# Reshaping a minibinder for a dienelactone hydrolase family protein

The target is a dienelactone hydrolase family protein from Microbacteriaceae.

Target sequence: MTDAASTPVWSPSLAELTERVPLPAGADIQMGPVLYDHAGTELEGLLARDASARGRRPAVVVVHDWFGVGGHVAARIQMLARLGYVAFAADVYGRDVRPGPVDAAEVAGAYYADLPLMRARVRAAIDRVAAEPDVDPRASPSWGTASAGAPPSRSPARAPR

Starting binder: MSEEEEKMVIITVSFYDPKSPKPYYNENFIVLSNDLDEKEIRKKFKKLAKIEFEDFKEFSDDDDDLVGLKIEFEEI

All structures and binding effects described here are computed predictions, not laboratory measurements.

## The binder's second strand

What happens when the binder's second strand takes the swaps Y25F and N28P? The mutant ranks far lower than the starting design, which remains the incumbent, the best design so far. Y25 originally hydrogen-bonds to target R76, while N28 only grazes the target. Phenylalanine lacks the hydroxyl, and proline tends to disrupt strands, so either could hurt, but the mutant cannot be placed reliably enough to tell.

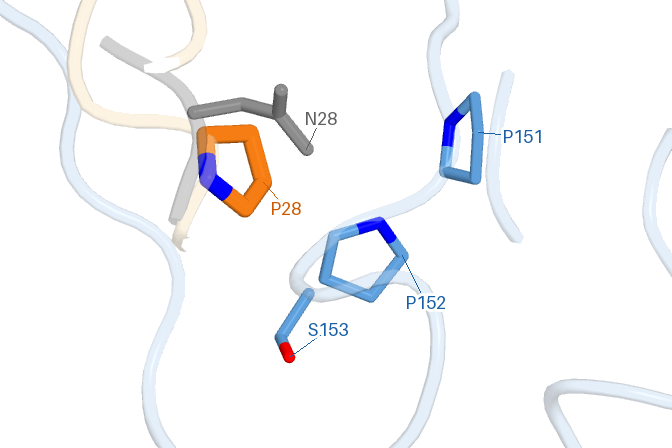
N28P near target P151, P152 and S153, with the old side chain gray, the new one orange and target residues blue. Dashes in these pictures mark polar contacts in a single prediction; the discussion ignores those that don't recur across predictions.

How does L32M on that strand fare alongside E58I in the first helix? It brings a large predicted loss. L32 nestles against target A59, I126, P137 and W143, and E58 forms a salt bridge with target R20. A more flexible side chain or the missing charge may be responsible, though the mutant's position is too uncertain to show new contacts.

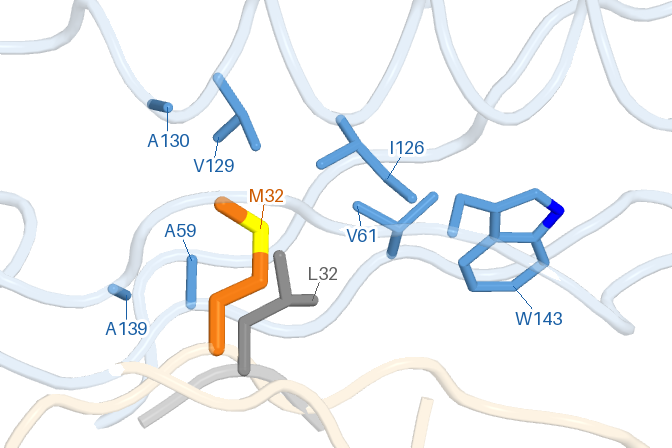
L32M among target A59, V61, I126 and W143.

## The ends of the binder

What about E6D in an early loop, with I76L at the end of the third strand? The ranking hardly moves, and neither is kept. The shorter D6 still touches target R138 but gives up hydrogen bonds to the backbone of R138 and S140, while L76 finds target A148. Those bonds may matter little, or the changes may cancel.

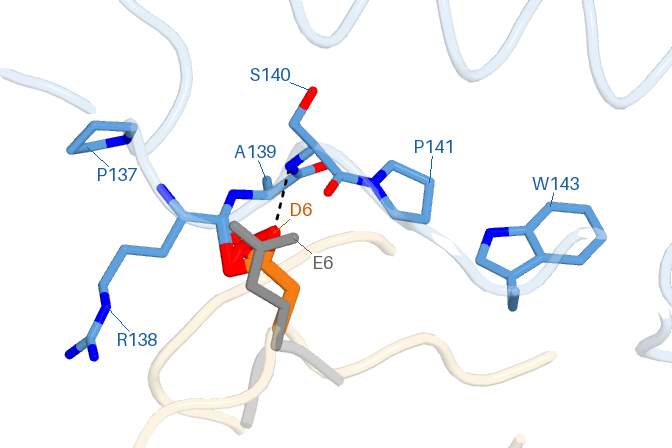
E6D beside target R138, A139, S140 and W143.

Do M8Q and I10V in the first strand make a difference? Predicted binding is about the same, so the incumbent stays. Where M8 brushes target I126, Q8 rests on W143 and G144, and binder position 10 makes only glancing contact either way. Extra contact alone need not improve a design.

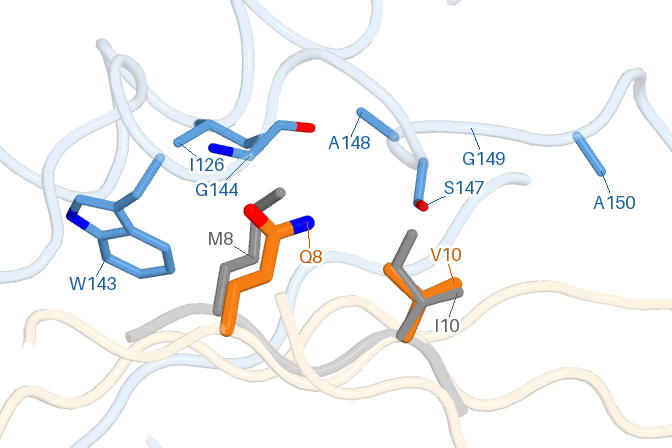
M8Q and I10V near target I126, W143, G144 and S147.

## The paired strands and the neighboring helix

Back on the second strand, what follows from N28I and F29Y? This mutant ranks better and becomes the incumbent. Unlike the loosely engaged asparagine, I28 lies against target V63 and A150 and forms a backbone hydrogen bond with V63. Y29 preserves the ring's contacts with target V60, V62, R76 and L80, and adds a hydrogen bond to R76. Isoleucine's preference for strands and tyrosine's hydroxyl could both contribute.

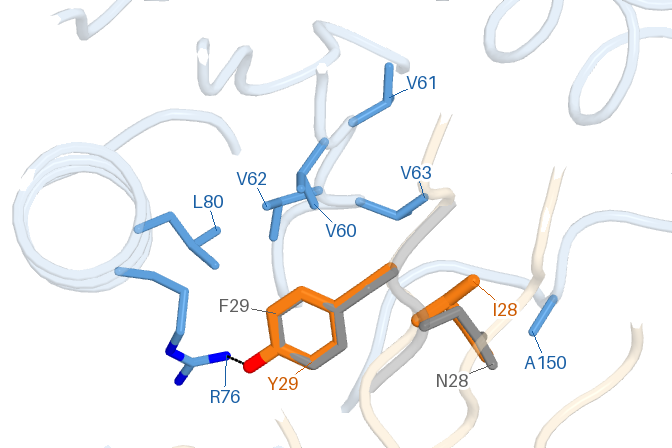
F29Y and N28I with target V60, V62, V63, R76 and L80.

What if the first helix ends in F59Q, followed by the loop swap S60N? The result is a predicted gain, and both are carried forward. F59 leans on target R161, whereas Q59 here just skims S13, and binder position 60 has no lasting contact before or after. The contacts do not explain the gain.

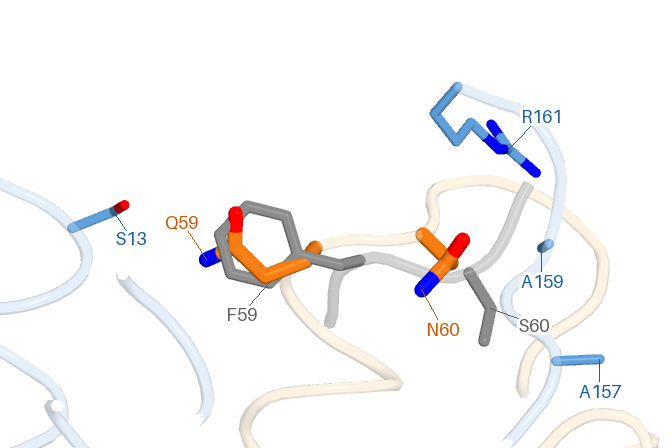
F59Q and S60N near target S13 and R161.

How do L32E on the strand and E52D on the helix work together? They rank far worse. E32 retains its backbone hydrogen bond to target A59 but trades hydrophobic contact with A59 and I126 for a place near the like-charged D136. D52 keeps the salt bridge to target R76 without the packing, and the whole binder shifts. Both repulsion and lost packing are plausible causes.

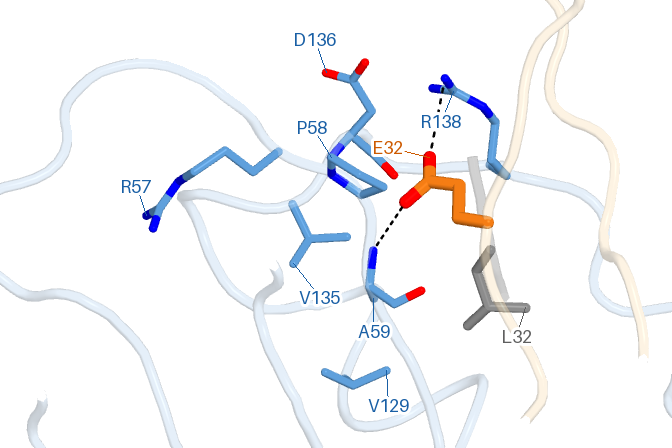
L32E beside target A59, D136 and R138.

What do Y24R and E27D do at the start of the second strand? The mutant is expected to be a stronger binder and takes over as incumbent. Position 24 remains at the fringe of the interface, and D27 holds the salt bridge to target R76 while no longer lying against it. Binder E6 gains contact with target A139, but I28 loses its backbone bond to target V63, so the contacts offer no clear reason.

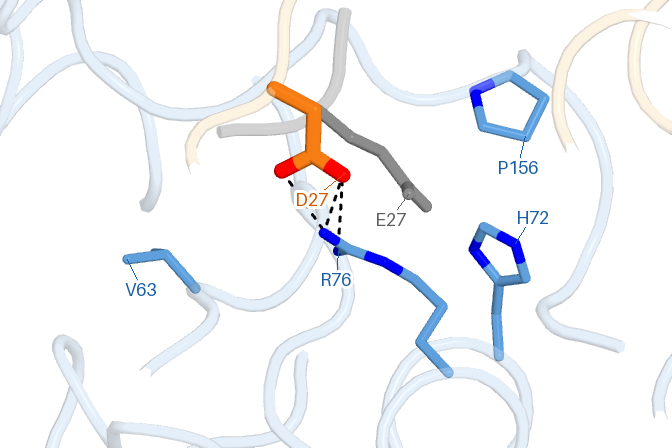
E27D with target V63, H72 and R76.

Suppose D27E restores the longer acid, with S33N farther along the strand? The design ranks lower. Either acid pairs with target R76, but N33 lacks serine's hydrogen bond to target D136. Binder N34 also lets go of D136, and E52 loses a hydrogen bond to target H72. Shorter side chains may fit both swapped positions better.

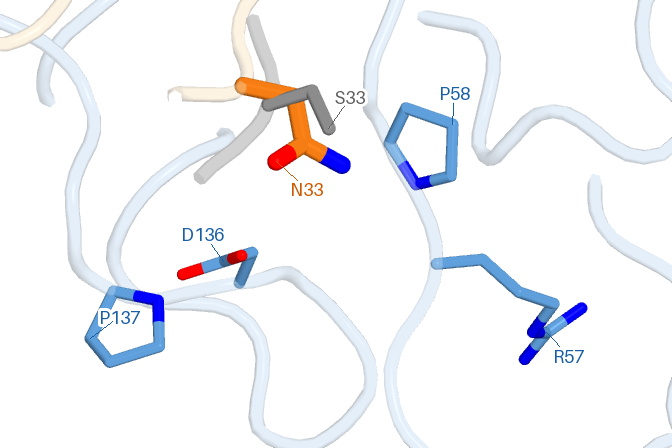
S33N beside target P58 and D136.

What comes of pairing Y25F with the helix swap L48A? A large predicted loss follows, with no dependable placement of the binder. In the incumbent, L48 covers target M79 and L80, which alanine is probably too small to do. Y25 now makes only faint contact, yet Y25F also belongs to the first mutant, so it remains suspect.

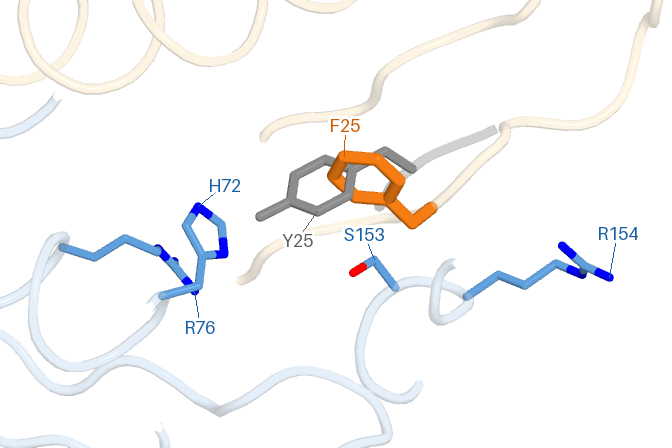
Y25F, laid onto the earlier design's pose, near target H72, R76 and S153.

How does the second strand respond to N26T and V31A? It ranks level with the incumbent, which stays. T26 loses the backbone hydrogen bond to target S153, and A31 scarcely reaches target V60, where valine sits snugly. These contacts seem dispensable, although new packing between binder K44 and target L83 may compensate.

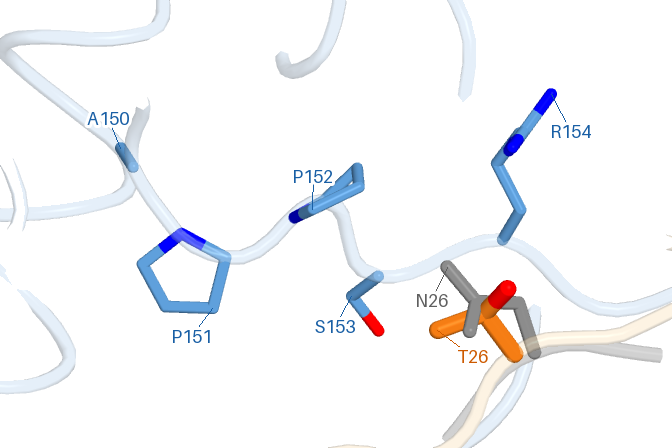
N26T alongside target P152, S153 and R154.

## The helix face and the strand beside it

What is the effect of E52K and E58D, both on the helix? The mutant is expected to be a much weaker binder. E52 forms a salt bridge with target R76 and a hydrogen bond with H72, whereas K52 loses both and sets a positive charge beside the arginine. D58 still pairs with target R20, making the charge reversal the likelier cause.

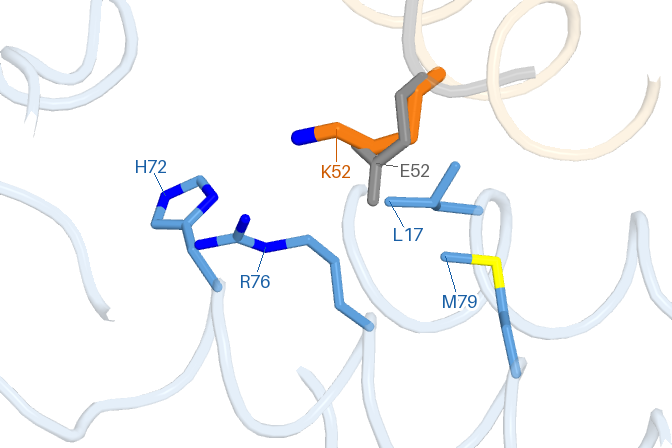
E52K near target H72, R76 and M79.

What if Y29F returns the strand's original ring while the helix takes K44M? This ranks far lower. F29 keeps the hydrophobic contacts but no longer touches target R76. M44 lies against target L83 and Y85, yet cannot donate lysine's hydrogen bond to the L83 backbone. Either missing polar tip could account for the drop.

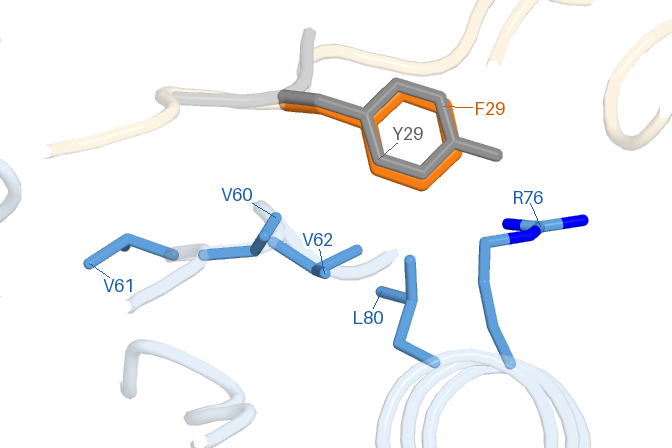
Y29F among target V60, V62, R76 and L80.

And K44I with L48M, one helical turn apart? The predicted loss is again large. I44 stays against target Y85 without the hydrogen bond to L83, while M48 keeps target M79 and L80 and adds L83. The lost lysine bond is a shared suspect with the previous mutant, though binder E52 also loses its bond to target H72.

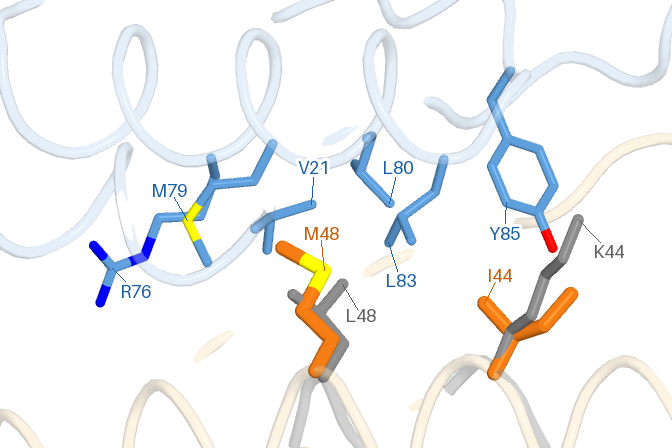
L48M and K44I with target M79, L80, L83 and Y85.

## The margins of the interface

How do the adjacent swaps L32E and S33D fare at the strand's end? They rank far worse. E32 still touches target I126 but loses the backbone pairing with A59, and D33 leaves target P58 and D136. Binder N34 loses D136 too, suggesting that added acids are unwelcome near this aspartate.

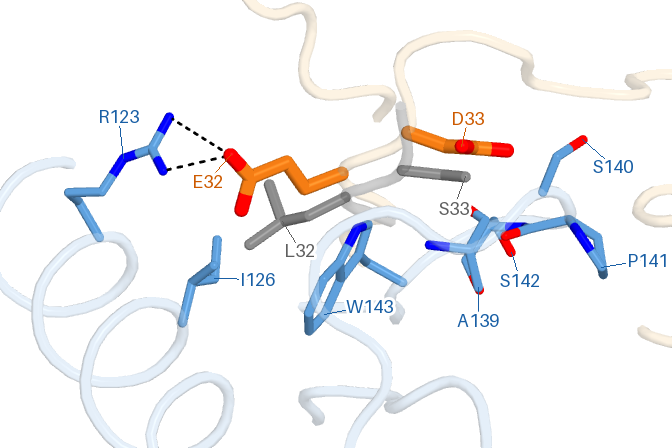
L32E and S33D, with the old binder laid onto the new pose, near target I126, A139 and W143.

What happens when E6D in the loop accompanies I76D at the binder's tail? There is no appreciable predicted change, and neither swap is adopted. D6 loses the hydrogen bond and packing that E6 makes with target A139, while binder position 76 merely brushes W143 in both forms. Both sites appear tolerant.

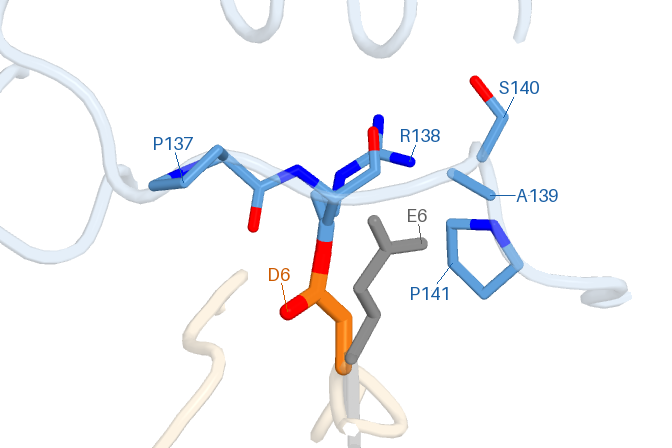
E6D near target R138, A139 and S140.

Where do the helix swaps I51V and E58A leave the design? It ranks lower than the incumbent. V51 keeps contact with target R20 and adds L17 and M79. A58 escapes the like charge of target E16 but forfeits the salt bridge to R20, and binder D55 loses its bridge to target R161. The lost charge pairs may outweigh the added packing.

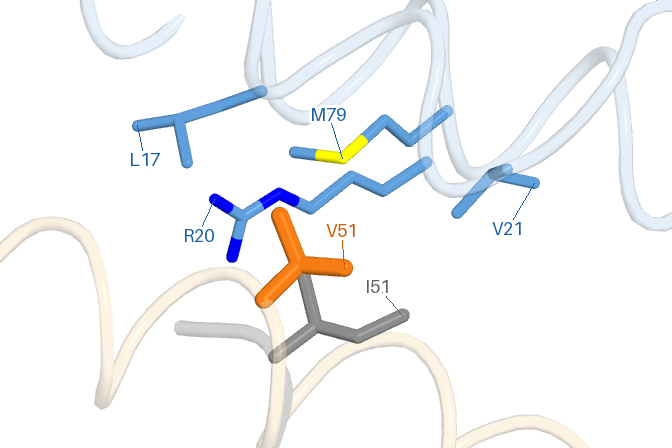
I51V among target L17, R20, V21 and M79.

## What this target wants

The best design carries Y24R, E27D, N28I, F29Y, F59Q and S60N, and ranks far better than the start.

Its sequence: MSEEEEKMVIITVSFYDPKSPKPRYNDIYIVLSNDLDEKEIRKKFKKLAKIEFEDFKEQNDDDDDLVGLKIEFEEI

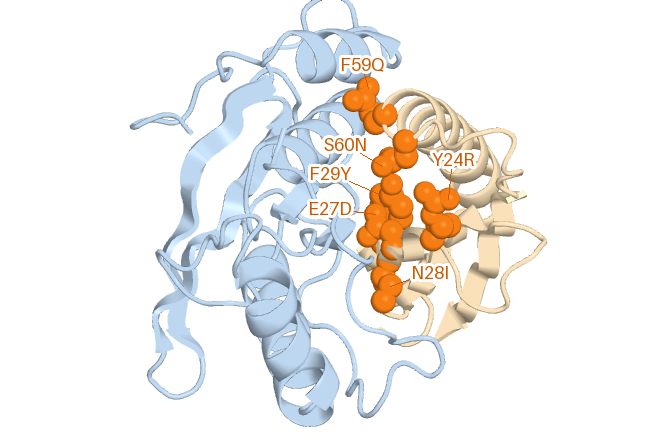
The final complex, with the target pale blue, the binder pale orange and side chains that differ from the start as orange spheres.

The predictions favor a binder strand whose I30 and L32 pair through their backbones with target V61 and A59. Nearby, binder Y29, F45 and L48 cover the hydrophobic surface around target V60 and L80. Target R76 is best served by acids, a short one at binder position 27 and a longer one at 52. The favored binder also keeps leucine at 32, tyrosine at 25, serine at 33 for target D136, lysine at 44 for the target L83 backbone, and glutamate at 58 for target R20.

The predictions disfavor acids at binder positions 32 and 33, a positive charge at 52, proline within the pairing strand, hydrophobic replacements for K44, and alanine at 48. The swaps tried at binder positions 6, 8, 10, 26, 31 and 76 make little difference. Because every mutant carries two swaps, each preference at a single position remains an inference.